The starting design is a nanobody (VHH) of 118 residues, modelled against small ribosomal subunit protein uS8c from Tetradesmus obliquus. All structures and binding outcomes described here are computed, and none is an experimental measurement.

Target sequence: MVNDTISDMLTRIRNASMVKKSTVLIPFTKMNQKIAQILEKEGFIQSFFLEEDSKMLVLKFKYRSKKTSNAKTKESCITNLKRISKPGLRIYTNSQDIPRVLGGAGILILSTSVGILTDREARALGVGGEILCSIW

Starting nanobody sequence: QVQLQESGGGLVQPGGSLRLSCIASGRLSSIDIMGWFRQVPGKERTFVSGILLESGTKYYVNSVKGRFTISRDRAKNTVYLQMNSLKPEDTAVYYCAAIDLRRDINYWGQGTQVTVSS

The two are predicted to dock like this:
Amino acid sequence: MVNDTISDMLTRIRNASMVKKSTVLIPFTKMNQKIAQILEKEGFIQSFFLEEDSKMLVLKFKYRSKKTSNAKTKESCITNLKRISKPGLRIYTNSQDIPRVLGGAGILILSTSVGILTDREARALGVGGEILCSIW
Amino acid sequence: QVQLQESGGGLVQPGGSLRLSCIASGRLSSIDIMGWFRQVPGKERTFVSGILLESGTKYYVNSVKGRFTISRDRAKNTVYLQMNSLKPEDTAVYYCAAIDLRRDINYWGQGTQVTVSS
Repeated sequence: MVNDTISDMLTRIRNASMVKKSTVLIPFTKMNQKIAQILEKEGFIQSFFLEEDSKMLVLKFKYRSKKTSNAKTKESCITNLKRISKPGLRIYTNSQDIPRVLGGAGILILSTSVGILTDREARALGVGGEILCSIW
Repeated sequence: QVQLQESGGGLVQPGGSLRLSCIASGRLSSIDIMGWFRQVPGKERTFVSGILLESGTKYYVNSVKGRFTISRDRAKNTVYLQMNSLKPEDTAVYYCAAIDLRRDINYWGQGTQVTVSS
């Protein structure tokens, strides 16, 4: 039993992205599916689907070309993922104090009274909540 | 520019129902969310319900879950709020909102009064 399924998801994504895999398998939870939906909508992953037989979310990474001094390489559209609020130390914010990630280039994902939202959505709706994680 | 026109407010007894409508016009392609906020005199405008236009995902504040239903008619660019089992604490001016998340702009209607009183 995993005590922090969000941290497990983020670790799996980071590890797979670092070695340039095309996909990553994430154990399904409703929360992890909602996070995947946000990652797809915000352009951090190409797509995802639920594999019903295994109860696994299959996330397809998005990469872009990067030109270096000696060669063309690909780099993940995900640079970093950070767990913010943890079971042993919850982090909350009101709508007026929601931080910005990289001046708005990254996102926060929040659990709010009206649902799971990005920082932009939470500010626009005027709702605060628990800051789950950041992606940039 | 986006323009919003609300209708459907009024006076109703506790337990009654009202249906609010909001017709949107103008440049709607950049709008991510349409929905409803409400304001009681002397207090700030607060979120009630909204719908993500791309996915159809619906949001409700806890105090209205099960009583209010948001919907839209894409062909008419209209968003509705069906308000059932109304309570005196629902009395407020209700504003339609159209939200452009990328530009951080909220467009507002003129507001429509909802009064729930015996």

Residues are numbered sequentially along each chain, without an antibody numbering scheme. The nanobody sits against a helical stretch of the target and an adjoining loop and strand. Framework residues F37 and F47 cover target L125, and F47 also meets target V114. In CDR2, Y59 lies against target V114 and L117. In CDR3, I99 contacts target A124, L101 rests on target E121, and N106 hydrogen-bonds to the A124 backbone. Each trial is compared with the best design so far, called the parent.

## Trial 1: position 59

Y59->R replaces the CDR2 tyrosine that lies against target V114 and L117. The variant is a far poorer predicted binder and is dropped. It has no reliable pose, so its contacts cannot be read. Losing a ring from a nonpolar patch may be costly in this parent, which perhaps lacks other contacts to compensate.

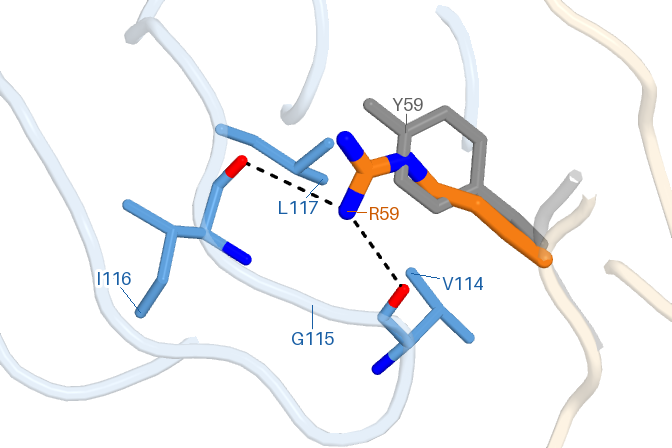
Y59->R near target V114, G115, I116 and L117, with the old side chain in gray, the new one in orange and target residues in blue. In every panel, a dashed line is a polar contact in that particular model; only those that persist from model to model count as bonds in the text.

## Trial 2: positions 101 and 106

L101->G + N106->F alters the CDR3 residues that touch target E121 and the A124 backbone. The pair ranks far lower, and the parent stays. The model cannot place the variant with confidence. Glycine removes a packing side chain and phenylalanine cannot make asparagine's hydrogen bond, so either could be responsible.

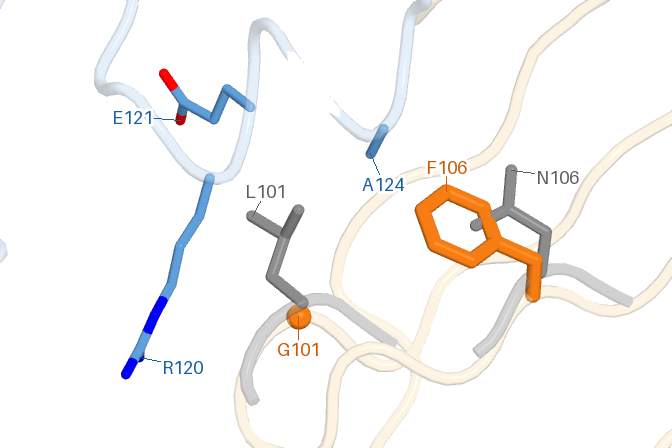
L101->G + N106->F laid onto the parent's pose, with target R120, E121 and A124.

## Trial 3: positions 54 and 55

E54->D + S55->D changes CDR2 residues that have no consistent contact with the target. Together they are predicted to strengthen binding, and the variant becomes the parent. D54 forms a salt bridge with target K41, which D55 also grazes, and binder D104 gains a salt bridge to target R100. Acidic groups near the lysine plausibly help, although neither replacement is tested alone.

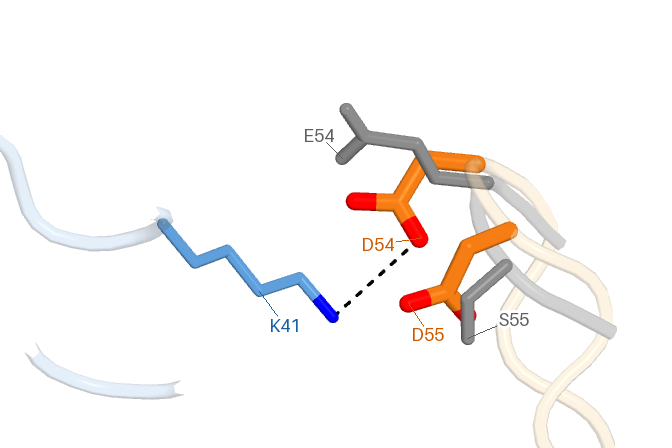
E54->D + S55->D beside target K41.

## Trial 4: positions 52 and 102

In L52->I + R102->D, the original leucine lightly touches target K41 and E121, and the arginine brushes target R120. The combination is predicted to be harmful and is discarded. I52 keeps the same faint contacts, while D102 makes a salt bridge with R120. These contacts do not explain the decline, and they show that an added charge pair need not improve a design.

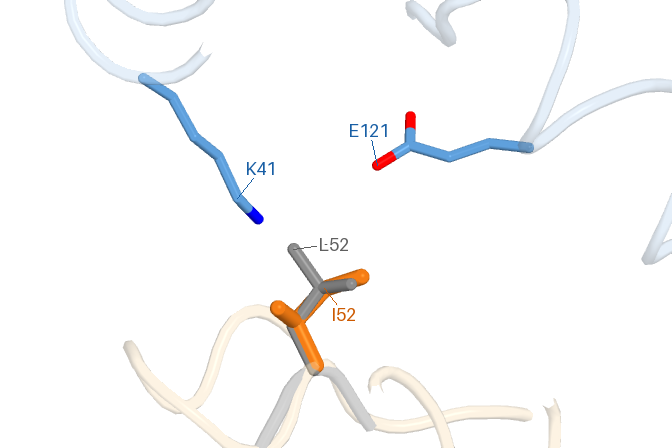
L52->I with target K41 and E121.

## Trial 5: position 101

L101->W puts tryptophan in place of the leucine that now rests against target R120 and E121. Predicted binding weakens sharply, so the leucine stays. No dependable pose emerges. Because this replacement stands alone, the loss belongs to position 101, where a large, rigid ring probably fits poorly against the target helix.

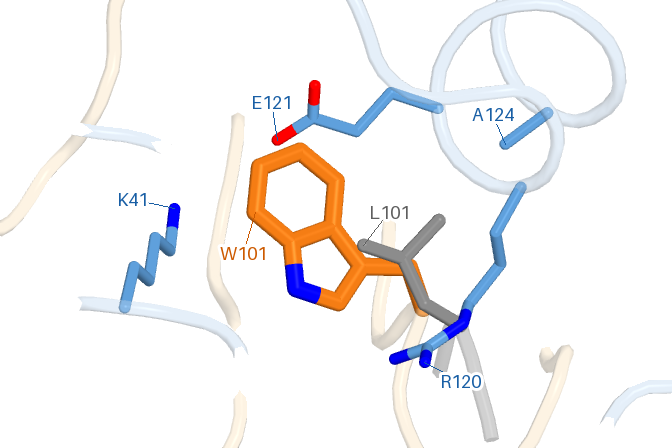
L101->W with target K41, R120, E121 and A124.

## Trial 6: positions 101 and 102

L101->F + R102->Y introduces rings where leucine meets target R120 and E121 and arginine skims R120. This variant ranks far below the parent and is set aside. Its placement is again uncertain. The result is consistent with a poor fit for aromatics at 101, though the tyrosine may contribute.

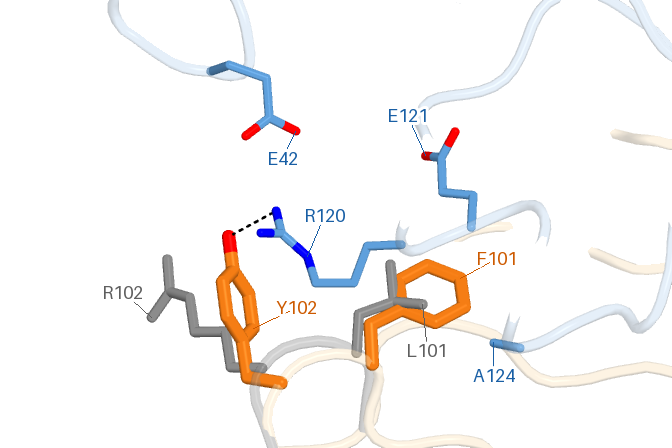
L101->F + R102->Y with target E42, R120, E121 and A124.

## Trial 7: positions 99 and 101

I99->L + L101->M exchanges the nonpolar residues touching target A124 and target R120 and E121, respectively. The result is a poorer predicted binder and is not kept.

L99 still meets A124, and M101 spans R120, E121 and A124. Binder I33 and Y59 gain contact with target L125, but Y59 leaves V114, and both the D104 salt bridge to R100 and the N106 hydrogen bond disappear. Even these conservative replacements appear to shift the nanobody at the expense of its polar contacts.

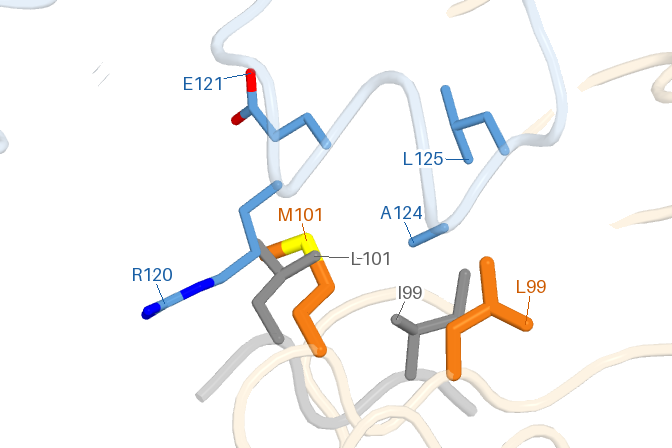
I99->L + L101->M with target R120, E121, A124 and L125.

## Trial 8: position 106

N106->K replaces the asparagine that hydrogen-bonds to the backbone of target A124. The lysine is predicted to be helpful and is carried forward. It keeps that bond, while binder D104 loses its salt bridge to target R100. The contacts alone do not account for the gain, though a longer, charged donor may reach the backbone carbonyl more favorably.

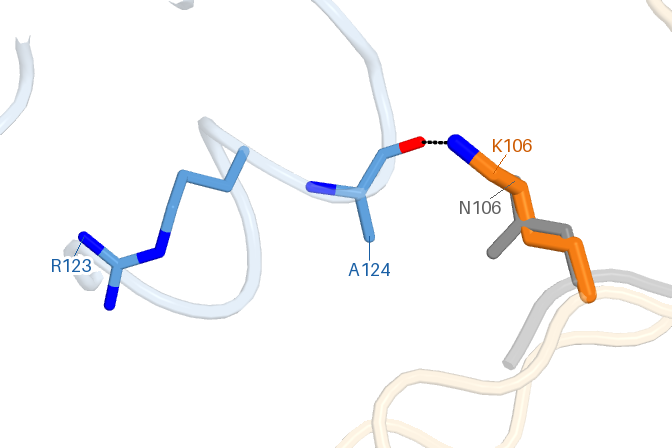
N106->K beside target R123 and A124.

## Trial 9: positions 52 and 102

L52->S + R102->L changes a leucine at the fringe of target K41 and E121 and an arginine with no stable contact in this parent. The pair is predicted to be harmless but brings no gain, so the parent is retained. S52 grazes only K41, and L102 grazes target R120. Binder D54 lies against K41 but loses its salt bridge. Both altered positions seem peripheral.

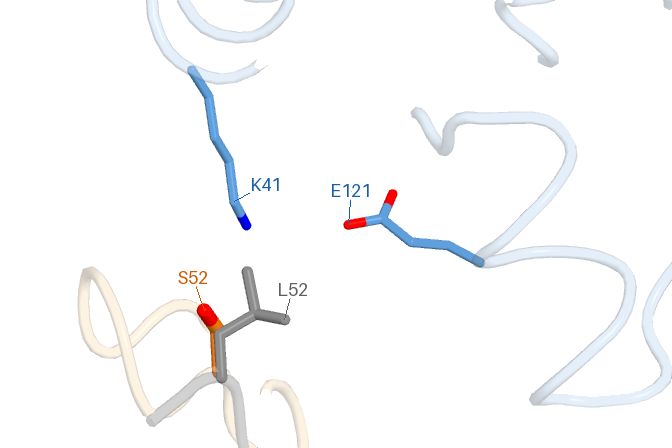
L52->S with target K41 and E121.

## Trial 10: position 59

Y59->K substitutes lysine for the tyrosine covering target V114 and L117. The variant ranks about level with the parent and is not adopted. K59 makes only glancing contact along target V114 to L117, and binder D54 nestles against target K41. The ring is evidently dispensable here, perhaps because the replacements from trials 3 and 8 help hold the nanobody in place.

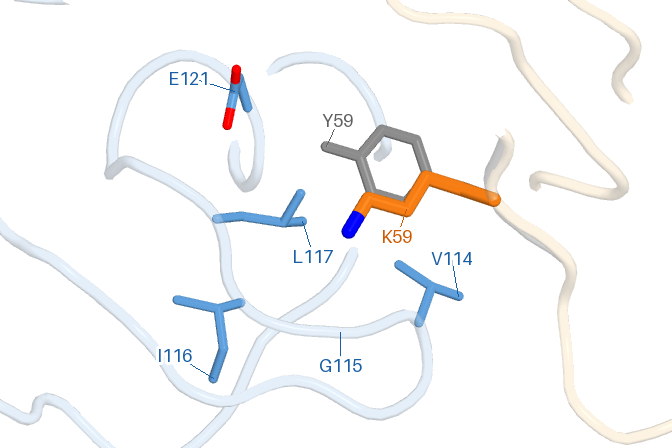
Y59->K with target V114, G115, I116, L117 and E121.

## Trial 11: positions 101 and 106

L101->Y + K106->Q changes the residues contacting target E121 and the A124 backbone. The model predicts much weaker binding, and the parent stands. Y101 lies against R120 and E121, and binder I33 reaches target L125, but Q106 makes no lasting contact. The missing hydrogen bond and another bulky ring at 101 are both plausible causes.

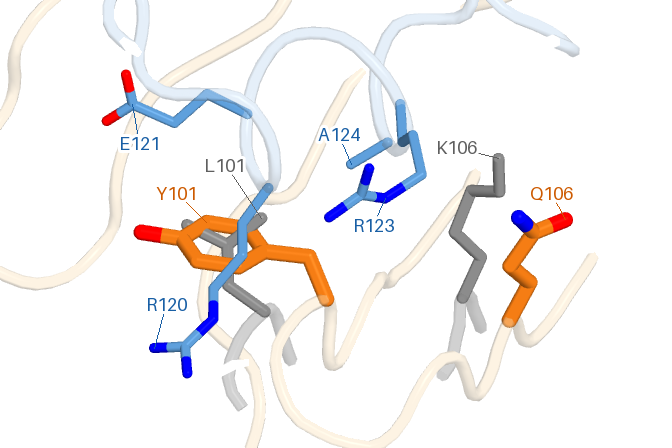
L101->Y + K106->Q with target R120, E121, R123 and A124.

## Trial 12: positions 52 and 54

L52->D + D54->W replaces the leucine near target K41 and E121 and the aspartate paired with K41. Predicted binding is essentially unchanged, and neither replacement is kept. W54 has no regular contact, while D52 takes over the salt bridge and also comes close to the like charge of E121. This suggests that K41 can accept its acidic partner from either position.

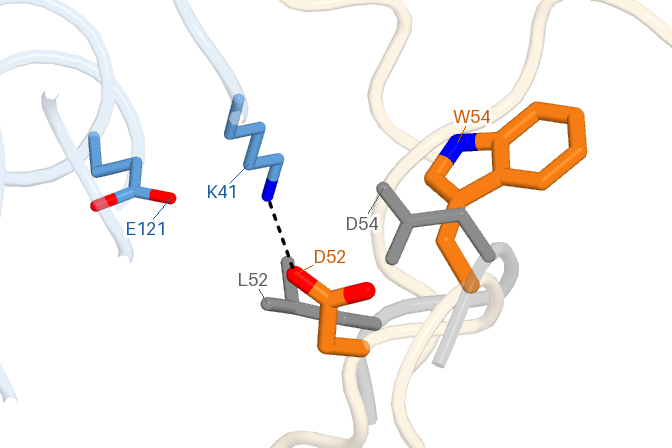
L52->D + D54->W with target K41 and E121.

## Trial 13: positions 59 and 104

Y59->R + D104->E changes the tyrosine on target V114 and L117 and an aspartate that only just reaches target R100. The variant ranks higher and becomes the parent.

R59 preserves the nonpolar contacts and adds a hydrogen bond to the backbone of target I116. E104 forms salt bridges with target R100 and R123, probably thanks to its extra reach, and the backbone of binder R102 hydrogen-bonds to target R120. The credit cannot be divided between the replacements. Since Y59->R alone is strongly unfavorable in trial 1, its effect appears to depend on the rest of the design.

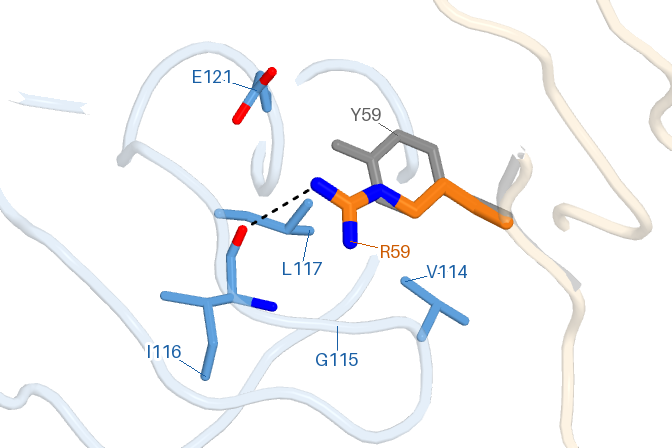
Y59->R with target V114, G115, I116, L117 and E121.

## Trial 14: positions 55 and 104

D55->E + E104->D lengthens the acid that skims target K41 and shortens the one bridging target R100 and R123. The pair is predicted to be very harmful and is rejected. No trustworthy pose is found. Reduced reach at 104 is a reasonable explanation, and trial 1 also combines R59 with D104, but an effect of E55 cannot be excluded.

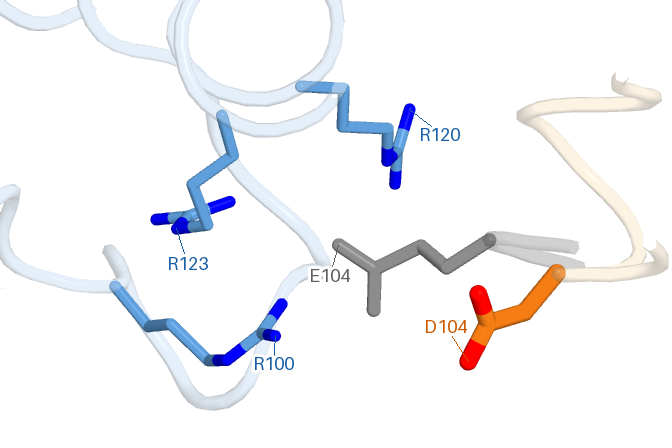
E104->D with target R100, R120 and R123.

## Trial 15: position 52

L52->D, now on its own, replaces the leucine loosely touching target K41 and E121. The ranking hardly moves, so the parent is unchanged. D52 pairs with K41 and sits near E121, binder D54 loses its salt bridge, and binder R59 gains a hydrogen bond to the target V114 backbone. The new acid seems to trade one K41 pairing for another.

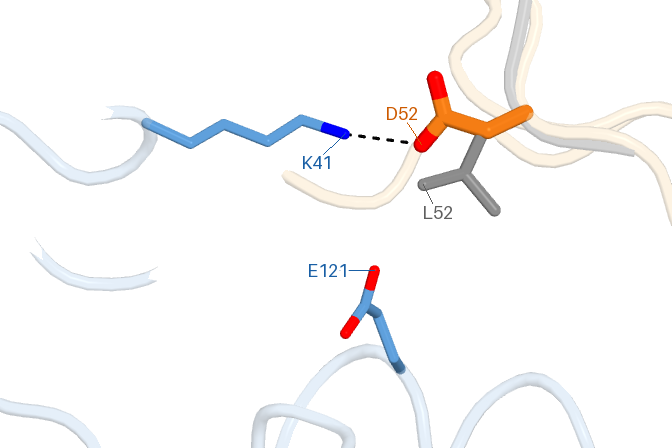
L52->D beside target K41 and E121.

## Trial 16: position 102

R102->K changes the residue whose backbone hydrogen-bonds to target R120. The replacement is predicted to be harmless, with no advantage, and is not carried forward. K102 retains only a slight contact with R120, suggesting that the backbone bond contributes little.

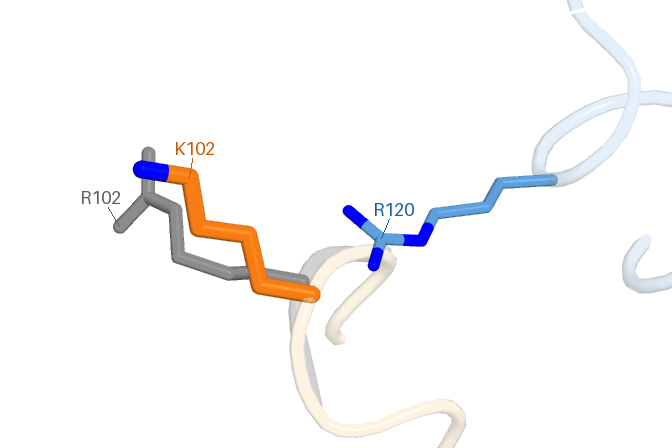
R102->K beside target R120.

## Trial 17: positions 59 and 101

R59->Q + L101->K replaces the arginine touching target V114, L117 and the I116 backbone, along with the leucine on target R120 and E121. The variant is a much poorer predicted binder and is dropped. Its pose is too uncertain to interpret. Glutamine may fall short of the arginine's contacts, and lysine may be repelled by R120.

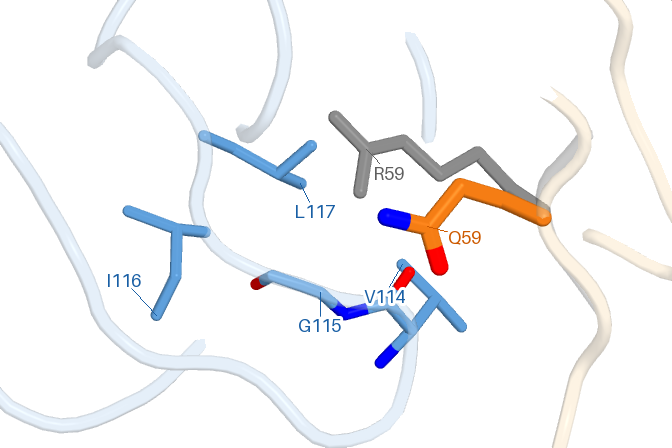
R59->Q laid onto the parent's pose, with target V114, G115, I116 and L117.

## Trial 18: positions 55 and 101

D55->E + L101->R changes the aspartate grazing target K41 and the leucine against target R120 and E121. The pair is predicted to weaken binding greatly, and the parent stays.

E55 lies against K41 and forms a salt bridge with it. R101 contacts R120, E121 and A124 but brings its positive charge close to K41. Binder I33 gains contact with target L125, L52 settles against E121, and R59 pairs with E121. However, the R102 backbone bond and the E104 salt bridge to target R123 are lost. Repulsion and a displaced CDR3 may outweigh the additions, although the replacements are not separated.

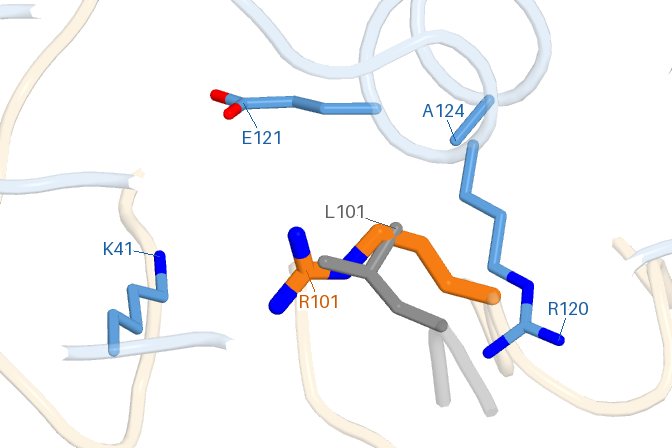
L101->R with target K41, R120, E121 and A124.

## The resulting design

The best design comes from trial 13 and carries E54->D + S55->D + Y59->R + D104->E + N106->K. It ranks far higher than the start, and its interface is predicted with confidence.

Final nanobody sequence: QVQLQESGGGLVQPGGSLRLSCIASGRLSSIDIMGWFRQVPGKERTFVSGILLDDGTKRYVNSVKGRFTISRDRAKNTVYLQMNSLKPEDTAVYYCAAIDLRREIKYWGQGTQVTVSS

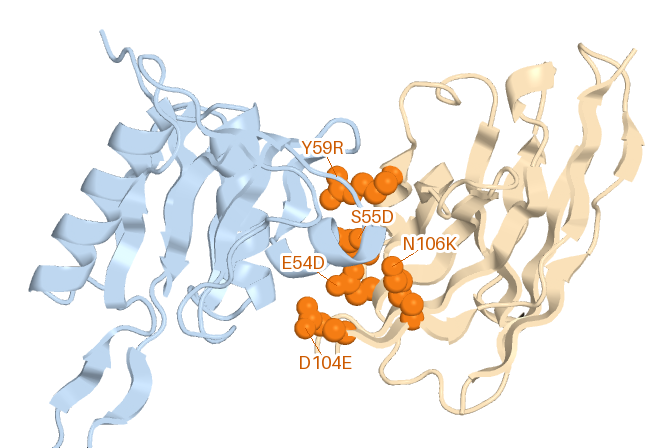
The whole final complex, with the target in pale blue, the binder in pale orange and side chains that differ from the start as orange spheres.

The predictions favor a nonpolar center, with binder F37 and F47 over target L125, F47 on V114, and I99 on A124. The phenylalanines are never varied, so their importance is inferred from the structure. Leucine is preferred at binder position 101, against target R120 and E121. Every variant that changes it ranks lower, although only tryptophan is tested alone.

Around this center, the predictions favor acids facing the target's basic residues: D54, accompanied by D55, near K41, and glutamate at 104 reaching R100 and R123. Exposed target backbone suits long hydrogen-bond donors, with K106 at A124 and R59 at I116. That arginine also covers V114 and L117, but it appears in an improved design only alongside E104 and the earlier replacements.

Binder positions 52 and 102 tolerate several side chains without benefit, though I52 with D102 ranks lower. The predictions argue against rings, glycine or positive charge at 101, against losing the hydrogen bond at 106, and against adding salt bridges at the expense of existing CDR3 contacts.